The target was the arsenical resistance operon trans-acting repressor ArsD from Verrucomicrobiota: MKTIQVYDPAMCCSTGICGTNVDPDLVNFAAMLSQLSGQGVKVERQNLGQQPMAFAQNPAVKDALQKEGTAVLPLIFLDGEIYMKGRYPNHDERPAFFRAALGIKEEAAS

The starting binder was an antibody Fv: VH: QVQLVQSGAEVKKPGASVKVSCKASGYTFTKYWMHWVRQAPGQGLEWMGYIDPEDGETKYNEKFRGKATMTSDTSASTAYMELSSLRSDDTAVYYCARLSSTKTGVHYWGQGTTVTVSS VL: DIVMTQSPSTLSASVGDRVTITCKASQDILQLLAWYQQKPGKAPKLLISDAEKLASGVPSRFSGSGSGTEFTLTISSLQPDDFATYFCQQDHSLSITFGQGTKLEIK

Here is the predicted structure of the unmutated complex.
Amino acid sequence: MKTIQVYDPAMCCSTGICGTNVDPDLVNFAAMLSQLSGQGVKVERQNLGQQPMAFAQNPAVKDALQKEGTAVLPLIFLDGEIYMKGRYPNHDERPAFFRAALGIKEEAAS
Amino acid sequence: QVQLVQSGAEVKKPGASVKVSCKASGYTFTKYWMHWVRQAPGQGLEWMGYIDPEDGETKYNEKFRGKATMTSDTSASTAYMELSSLRSDDTAVYYCARLSSTKTGVHYWGQGTTVTVSS
Amino acid sequence: DIVMTQSPSTLSASVGDRVTITCKASQDILQLLAWYQQKPGKAPKLLISDAEKLASGVPSRFSGSGSGTEFTLTISSLQPDDFATYFCQQDHSLSITFGQGTKLEIK
Repeated sequence: MKTIQVYDPAMCCSTGICGTNVDPDLVNFAAMLSQLSGQGVKVERQNLGQQPMAFAQNPAVKDALQKEGTAVLPLIFLDGEIYMKGRYPNHDERPAFFRAALGIKEEAAS
Repeated sequence: QVQLVQSGAEVKKPGASVKVSCKASGYTFTKYWMHWVRQAPGQGLEWMGYIDPEDGETKYNEKFRGKATMTSDTSASTAYMELSSLRSDDTAVYYCARLSSTKTGVHYWGQGTTVTVSS
Repeated sequence: DIVMTQSPSTLSASVGDRVTITCKASQDILQLLAWYQQKPGKAPKLLISDAEKLASGVPSRFSGSGSGTEFTLTISSLQPDDFATYFCQQDHSLSITFGQGTKLEIK
């Protein structure tokens, strides 16, 4: 099983229910992370509004923010490698992410 | 083409052991886990466990802990599953199987190996 | 331990019928469910991945739907080749489990 790190933009809570513009992919991603954590996957989430120092202390996050600004958020890592940036996985992408987080062995995409 | 070719049918007496082989071709053997699945006569499918051929690490369904032993030989691109202390209720078809990394389900199955345990 | 329960256990139908098979999970498994067809003496054949995605080479009369705990496999117009046993399977957990099977028989 891999470690998941998520660096969220300032406008979101970890549950995905924030204000009047709920992002369905954020809500479903949060639910998926809860299920992965229940199986023993380590999940670490940082919010730019609540934990700004965590963003500065991660060199890959700092570099991405310097190059692309806050539009690069969310940044999603598996075992310290960037998996996805700028959005949460949608319906078609969540199964592959879930399997990768469990550490299922895979061949590189051709 | 990905292929999983298993060893032939076995007839064994209670108390014996059996070692089923599964030779893989058409992909990099060490880059995928090899799963084993059994099917007793007239029954459904039961997952037995997997082996990672790269480092030999295994995960067993608790039901088969101590009954099944999974190994592999990377130089021969072959996975093995050994059943010990055979009983009549070990009579089943045993499949090797490879899953996809990106989609649910078993995308490649071996042809199955029938193991019959009778006195 | 995620228990997968199929219904019905046996289904009798005629060529041309619309057939639906249900699979229920003991817990939320998102859409991490596959469907298989198995004929006597042969290994299972993958029909559906991720609850709804048709596997390569599978006829379009097969479809899947559902998420969470309840899933369906539908055959829109039954053909003679479709008389077989069907299984669901979850891999939401590394401890993979299968449904008990649904035998589809000619009426």

The site comprised target helix residues around Q35 and P95–L102, together with loop residues around H91 and G103–E107. The light chain mainly covered the helices, while the heavy chain lay along the loop bearing target K105. Numbering is sequential along each chain and follows no antibody scheme.

All structures and binding outcomes were computational estimates, and none was measured. Each mutant was built on the best design so far, the incumbent, and compared with it.

## Mutant 1

Light-chain Q31→E and L32→F, both in CDR-L1, made the modelled interaction much weaker. Q31 had hydrogen-bonded to the backbone of target H91, and L32 had rested against target P95 and F98. Glutamate lacks glutamine's hydrogen-bond donor, a possible cost, but no reliable pose emerged to test that idea.

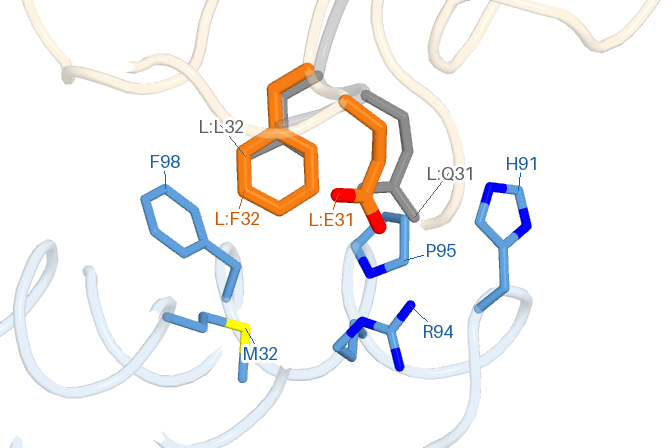
Light-chain Q31→E and L32→F near target H91, P95 and F98, with old side chains gray, new ones orange and target residues blue. Only one of the repeated predictions is pictured each time, with dashes for its possible hydrogen bonds; the text goes by what most predictions agree on, which may be fewer bonds.

## Mutant 2

With heavy-chain T28→E in CDR-H1 and light-chain L32→W, predicted affinity decreased sharply. T28 had only grazed target E107, and the new complex was too uncertain to interpret. The added acid may have repelled E107, or tryptophan may have been too large for the space beside target P95 and F98.

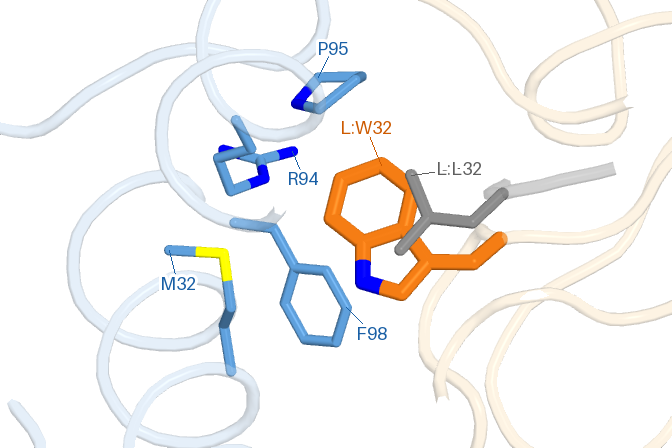
Light-chain L32→W beside target M32, R94, P95 and F98.

## Mutant 3

Heavy-chain Y32→F and W33→Y, neighbors in CDR-H1, were far inferior by the score. Y32 had hydrogen-bonded to target E107, and W33 had covered target G103, I104 and K105. Both positions stayed aromatic, one losing its hydroxyl and the other some ring area, yet the antibody could no longer be placed with confidence.

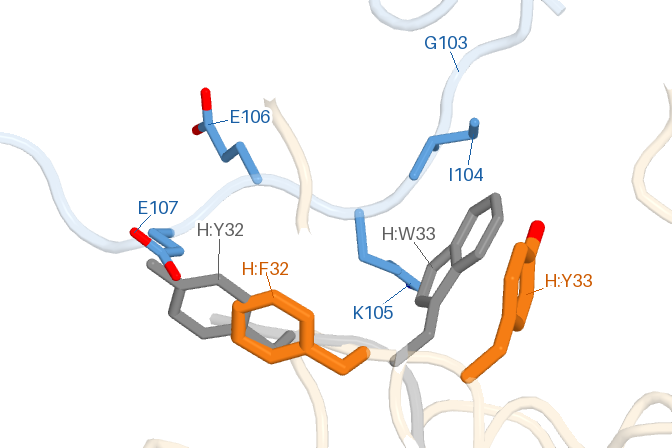
Heavy-chain Y32→F and W33→Y along target G103–E107.

## Mutant 4

Light-chain Q31→E, paired with H92→S in CDR-L3, left the design much less likely to bind, by the model. H92 had hydrogen-bonded to target Q35 and Q39 and leaned on target F98. No dependable pose was found. Sharing Q31→E with mutant 1 cast suspicion on the glutamate without isolating it.

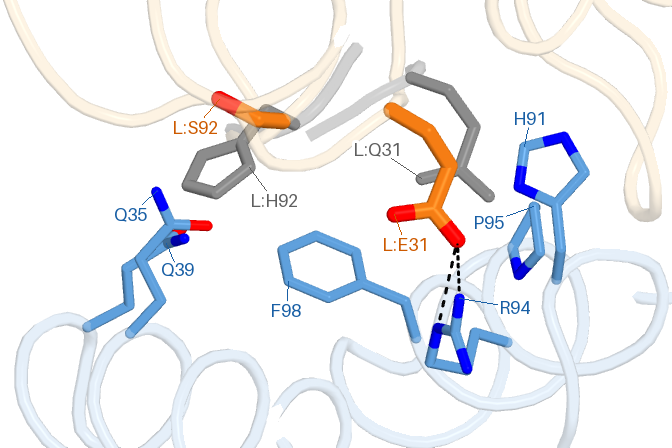
Light-chain Q31→E and H92→S with target Q35, Q39, H91 and F98.

## Mutant 5

Heavy-chain W33→D with light-chain H92→S was computed to be unfavorable. Aspartate merely brushed target K105, giving up the indole's packing across target G103–K105, a plausible source of the loss. Serine retained contact with target F98 and the backbone hydrogen bond to target Q39, while light-chain D28 and L30 lost contacts with target Q35.

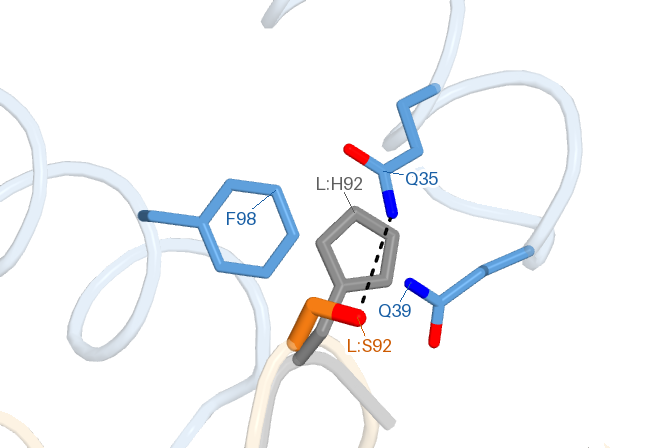
Light-chain H92→S beside target Q35, Q39 and F98.

## Mutant 6

Light-chain D28→L in CDR-L1 and H92→Y brought a large decrease in predicted affinity. Both original residues had hydrogen-bonded to target Q35. Leucine's side chain cannot do so, and tyrosine needs more room than histidine, but without a trustworthy pose either explanation remained a guess.

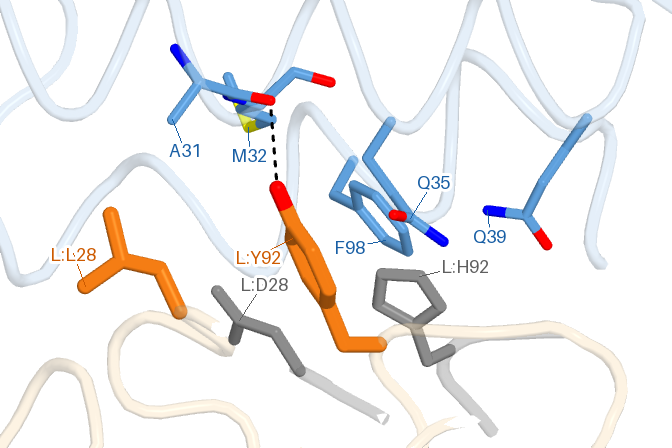
Light-chain D28→L and H92→Y around target Q35, Q39 and F98.

## Mutant 7

Heavy-chain S100→T in CDR-H3 and light-chain L32→F made the modelled interaction stronger. Threonine packed against target I104, whereas serine had made a backbone hydrogen bond to target R99. Phenylalanine kept leucine's contacts with target P95 and F98 and also reached R99. The extra nonpolar packing may have outweighed losses elsewhere, including the bond from light-chain Q31 to the target H91 backbone. Neither mutation could be credited alone, and both were carried forward in the new incumbent.

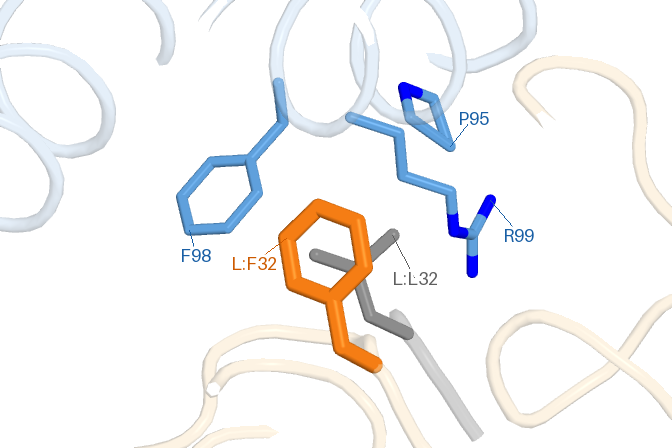
Light-chain L32→F against target P95, F98 and R99.

## Mutant 8

Heavy-chain D52→R in CDR-H2 plus light-chain Q31→R was computed to be highly unfavorable. D52 had formed a salt bridge with target K105, and Q31 had touched target P95. The binding geometry was unresolved, though replacing the lysine's acidic partner with another positive charge would be expected to cause repulsion.

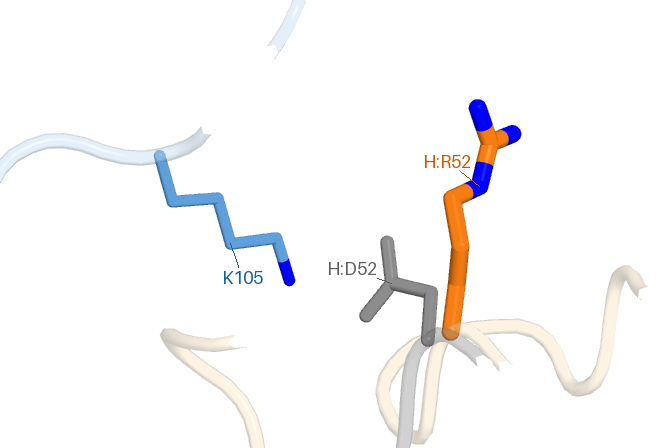
Heavy-chain D52→R near target K105, with the mutant superimposed on the earlier design's pose.

## Mutant 9

After light-chain Q31→R and L94→M, the latter in CDR-L3, predicted affinity decreased steeply. L94 had sat against target L102 and I104, a hydrophobic patch suited to leucine. No credible pose showed whether methionine could substitute. The arginine shared with mutant 8 was also suspect, perhaps because target R94 lay nearby.

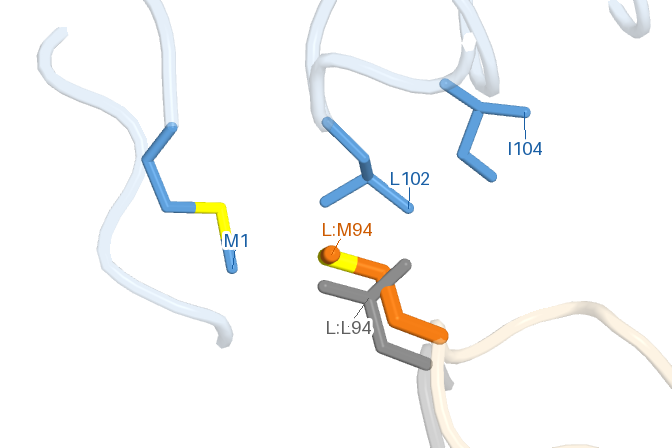
Light-chain L94→M near target M1, L102 and I104.

## Mutant 10

Heavy-chain Y32→S, with T104→H in CDR-H3, left predicted affinity essentially unchanged. Serine gave up tyrosine's packing on target E107, and neither residue at heavy-chain 104 made steady target contact. New backbone hydrogen bonds, from heavy-chain T28, K31 and W33 to target E107, E106 and K105 respectively, may have compensated for the missing ring. The incumbent stayed.

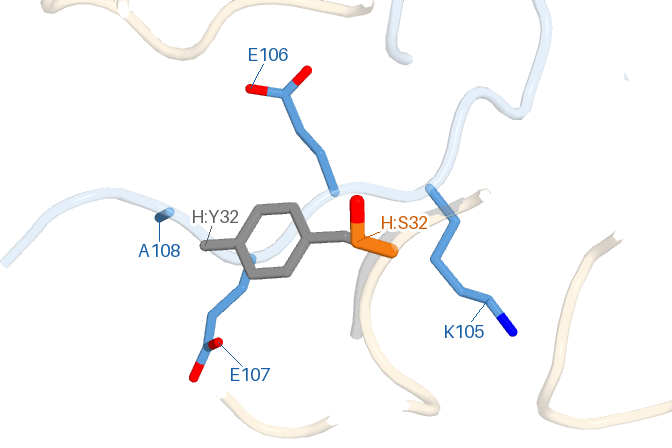
Heavy-chain Y32→S alongside target K105–A108.

## Mutant 11

The CDR-H3 pair of heavy-chain T102→S and T104→Y was inferior by the score. T102 had nestled among target A96, R99, I104 and E106, whereas serine scarcely reached E106. The tyrosine found no consistent partner. Loss of threonine's methyl group was a reasonable explanation, although it was not tested alone.

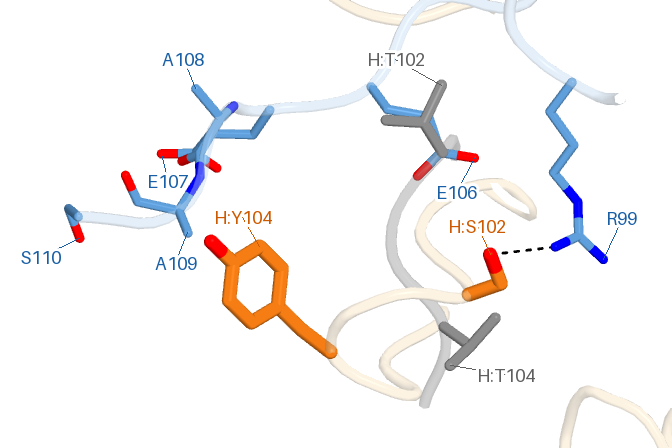
Heavy-chain T102→S and T104→Y near target R99 and E106–S110, with the old binder superimposed on the new pose.

## Mutant 12

Light-chain L30→N in CDR-L1 and L94→D made binding far less likely, by the model. L30 had packed against target M32, Q35 and F98, and L94 against target L102 and I104. No convincing complex was predicted. Polar groups are costly to strip of water and probably suited these largely greasy patches poorly.

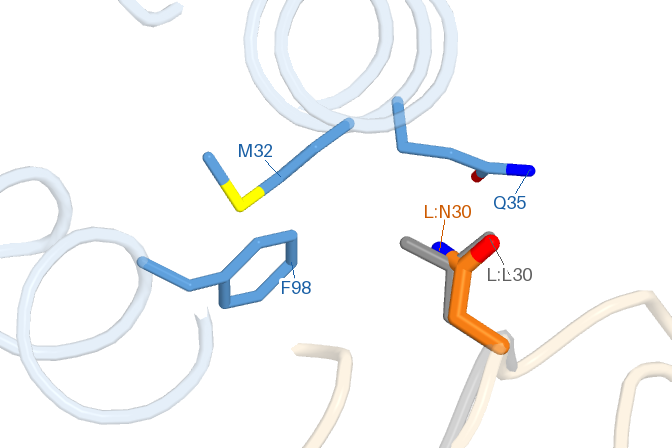
Light-chain L30→N near target M32, Q35 and F98, with the mutant overlaid on the earlier design's pose.

## Mutant 13

With light-chain H92→S and S93→T in CDR-L3, predicted affinity increased. Serine shed histidine's side-chain contacts but kept the backbone hydrogen bond to target Q39. Threonine packed against Q39, which S93 had hardly touched. Elsewhere, heavy-chain K31 gained a backbone hydrogen bond with target E106, and heavy-chain Y32 and W33 gained packing on the same loop, although light-chain L30 lost target F98. A small resettling of the interface may have repaid the losses. Both mutations joined the incumbent, their separate effects unknown.

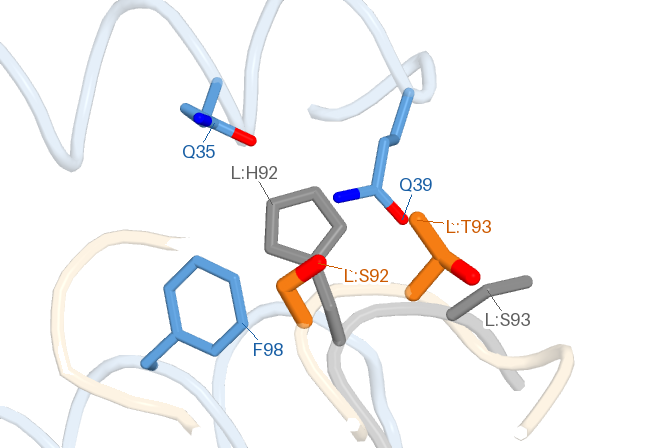
Light-chain H92→S and S93→T beside target Q35, Q39 and F98.

## Mutant 14

Heavy-chain W33→L, combined with light-chain D91→E in CDR-L3, greatly weakened the modelled interaction. Glutamate preserved the salt bridge to target R99, but leucine held none of tryptophan's contacts with target G103–K105. Neighboring heavy-chain K31 and Y32 also lost contacts with target E106. As in mutant 5, this suggested that the target loop needed the broad indole face.

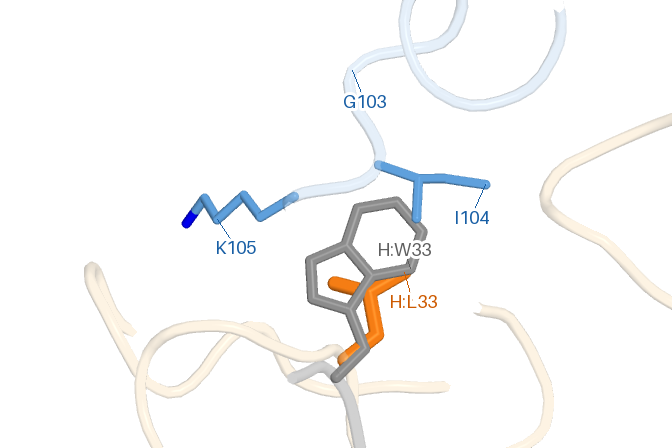
Heavy-chain W33→L facing target G103, I104 and K105.

## Mutant 15

Light-chain Q31→W and S92→L proved markedly inferior by the score. In the incumbent, Q31 had hydrogen-bonded to target H91 and R94, and S92 had made a backbone hydrogen bond to target Q39. Tryptophan could not reproduce an amide's combined donor and acceptor roles, which may have mattered, but the mutant's pose was too uncertain to tell.

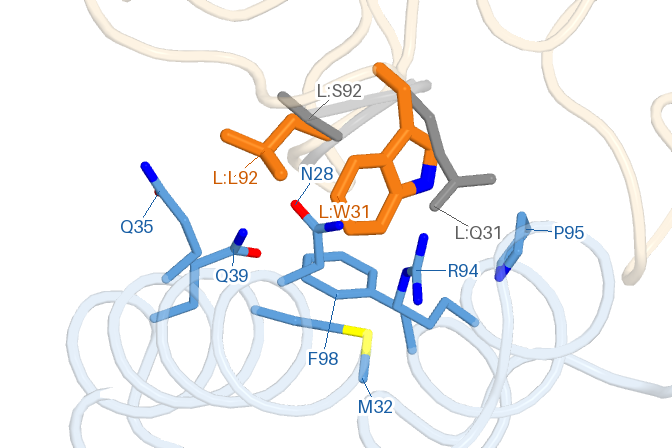
Light-chain Q31→W and S92→L among target Q35, Q39, R94, P95 and F98.

## Mutant 16

Light-chain L30→W with D91→L was computed to be strongly unfavorable. Tryptophan kept leucine's packing on target A31 and M32 and hydrogen-bonded to target Q35. The new L91 only skimmed target R99, ending the salt bridge, and heavy-chain T102 lost its hydrogen bond to that arginine. Depriving the charge of these partners was the likelier cost.

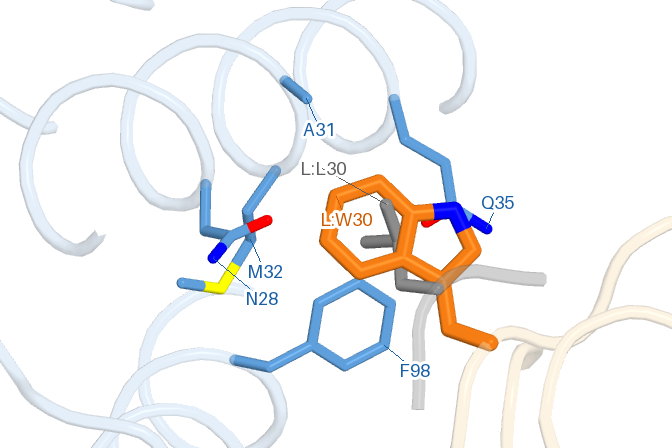
Light-chain L30→W near target A31, M32, Q35 and F98.

## Mutant 17

For light-chain D91→N and S92→L, predicted affinity decreased. Leucine added packing on target Q35 and F98 and retained the backbone bond to target Q39, though light-chain T93 lost its packing there. Asparagine barely met target R99, and heavy-chain T102 again lost its bond to that residue. Since asparagine resembles aspartate in size, the missing charge seemed important.

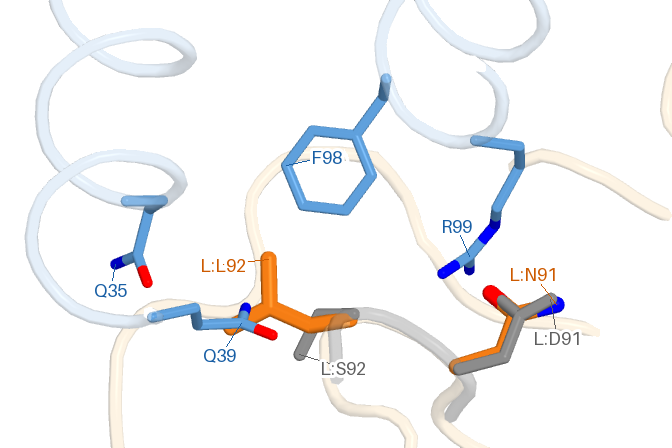
Light-chain D91→N and S92→L with target Q35, Q39, F98 and R99.

## Mutant 18

Heavy-chain D52→A, with light-chain D50→Y in CDR-L2, gave a far weaker modelled interaction. Alanine abandoned the salt bridge to target K105. Tyrosine lay against target H91 and P95 but forfeited aspartate's salt bridge to target R99, and heavy-chain T102 lost hydrogen bonds to target R99 and E106. The ring's packing apparently could not replace the lost charge pairing.

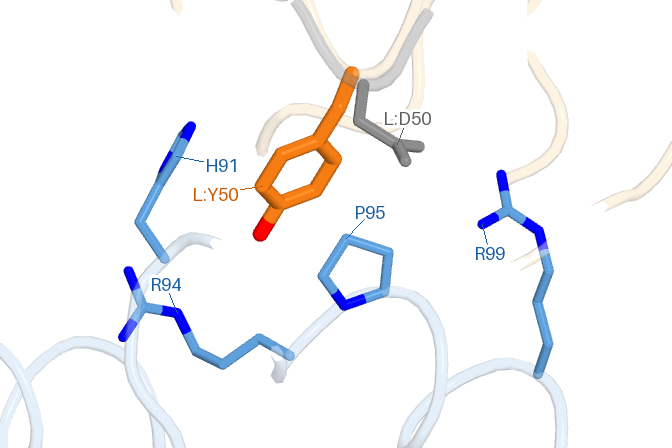
Light-chain D50→Y beside target H91, R94, P95 and R99.

## The resulting design

Mutant 13 was the best overall, far superior to the start by the score and with a confidently predicted interface. It carried heavy-chain S100→T and light-chain L32→F, H92→S and S93→T.

Its sequence was: VH: QVQLVQSGAEVKKPGASVKVSCKASGYTFTKYWMHWVRQAPGQGLEWMGYIDPEDGETKYNEKFRGKATMTSDTSASTAYMELSSLRSDDTAVYYCARLTSTKTGVHYWGQGTTVTVSS VL: DIVMTQSPSTLSASVGDRVTITCKASQDILQFLAWYQQKPGKAPKLLISDAEKLASGVPSRFSGSGSGTEFTLTISSLQPDDFATYFCQQDSTLSITFGQGTKLEIK

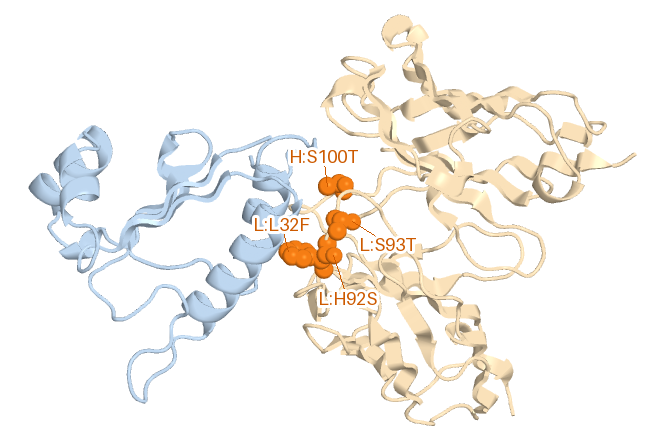
The whole final complex, with the target pale blue, the binder pale orange and side chains that differ from the start shown as orange spheres.

## What the predictions favored

The predictions favored acidic partners for the target's basic residues: light-chain D50 and D91 for target R99, and heavy-chain D52 and E54 for target K105. Around these lay hydrophobic packing, with heavy-chain W33 across target G103–K105, light-chain F32 on target P95 and F98, and light-chain L30 and L94 on target M32 and I104 respectively. Light-chain Q31 supplied a neutral amide to target H91 and R94.

Compact side chains suited the remaining CDR3 contacts. Threonines at heavy-chain 100 and 102 and light-chain 93 offered packing with little bulk, and serine sufficed at light-chain 92 when T93 accompanied it. Heavy-chain 32 and 104 appeared more tolerant, accepting serine and histidine together.

Because mutations always came in pairs, these individual preferences remained inferences. On the modelled evidence, the changes to avoid were neutralizing or reversing the salt-bridging acids, shrinking heavy-chain W33, putting charge or bulk at light-chain 31, and making light-chain L30 and L94 polar.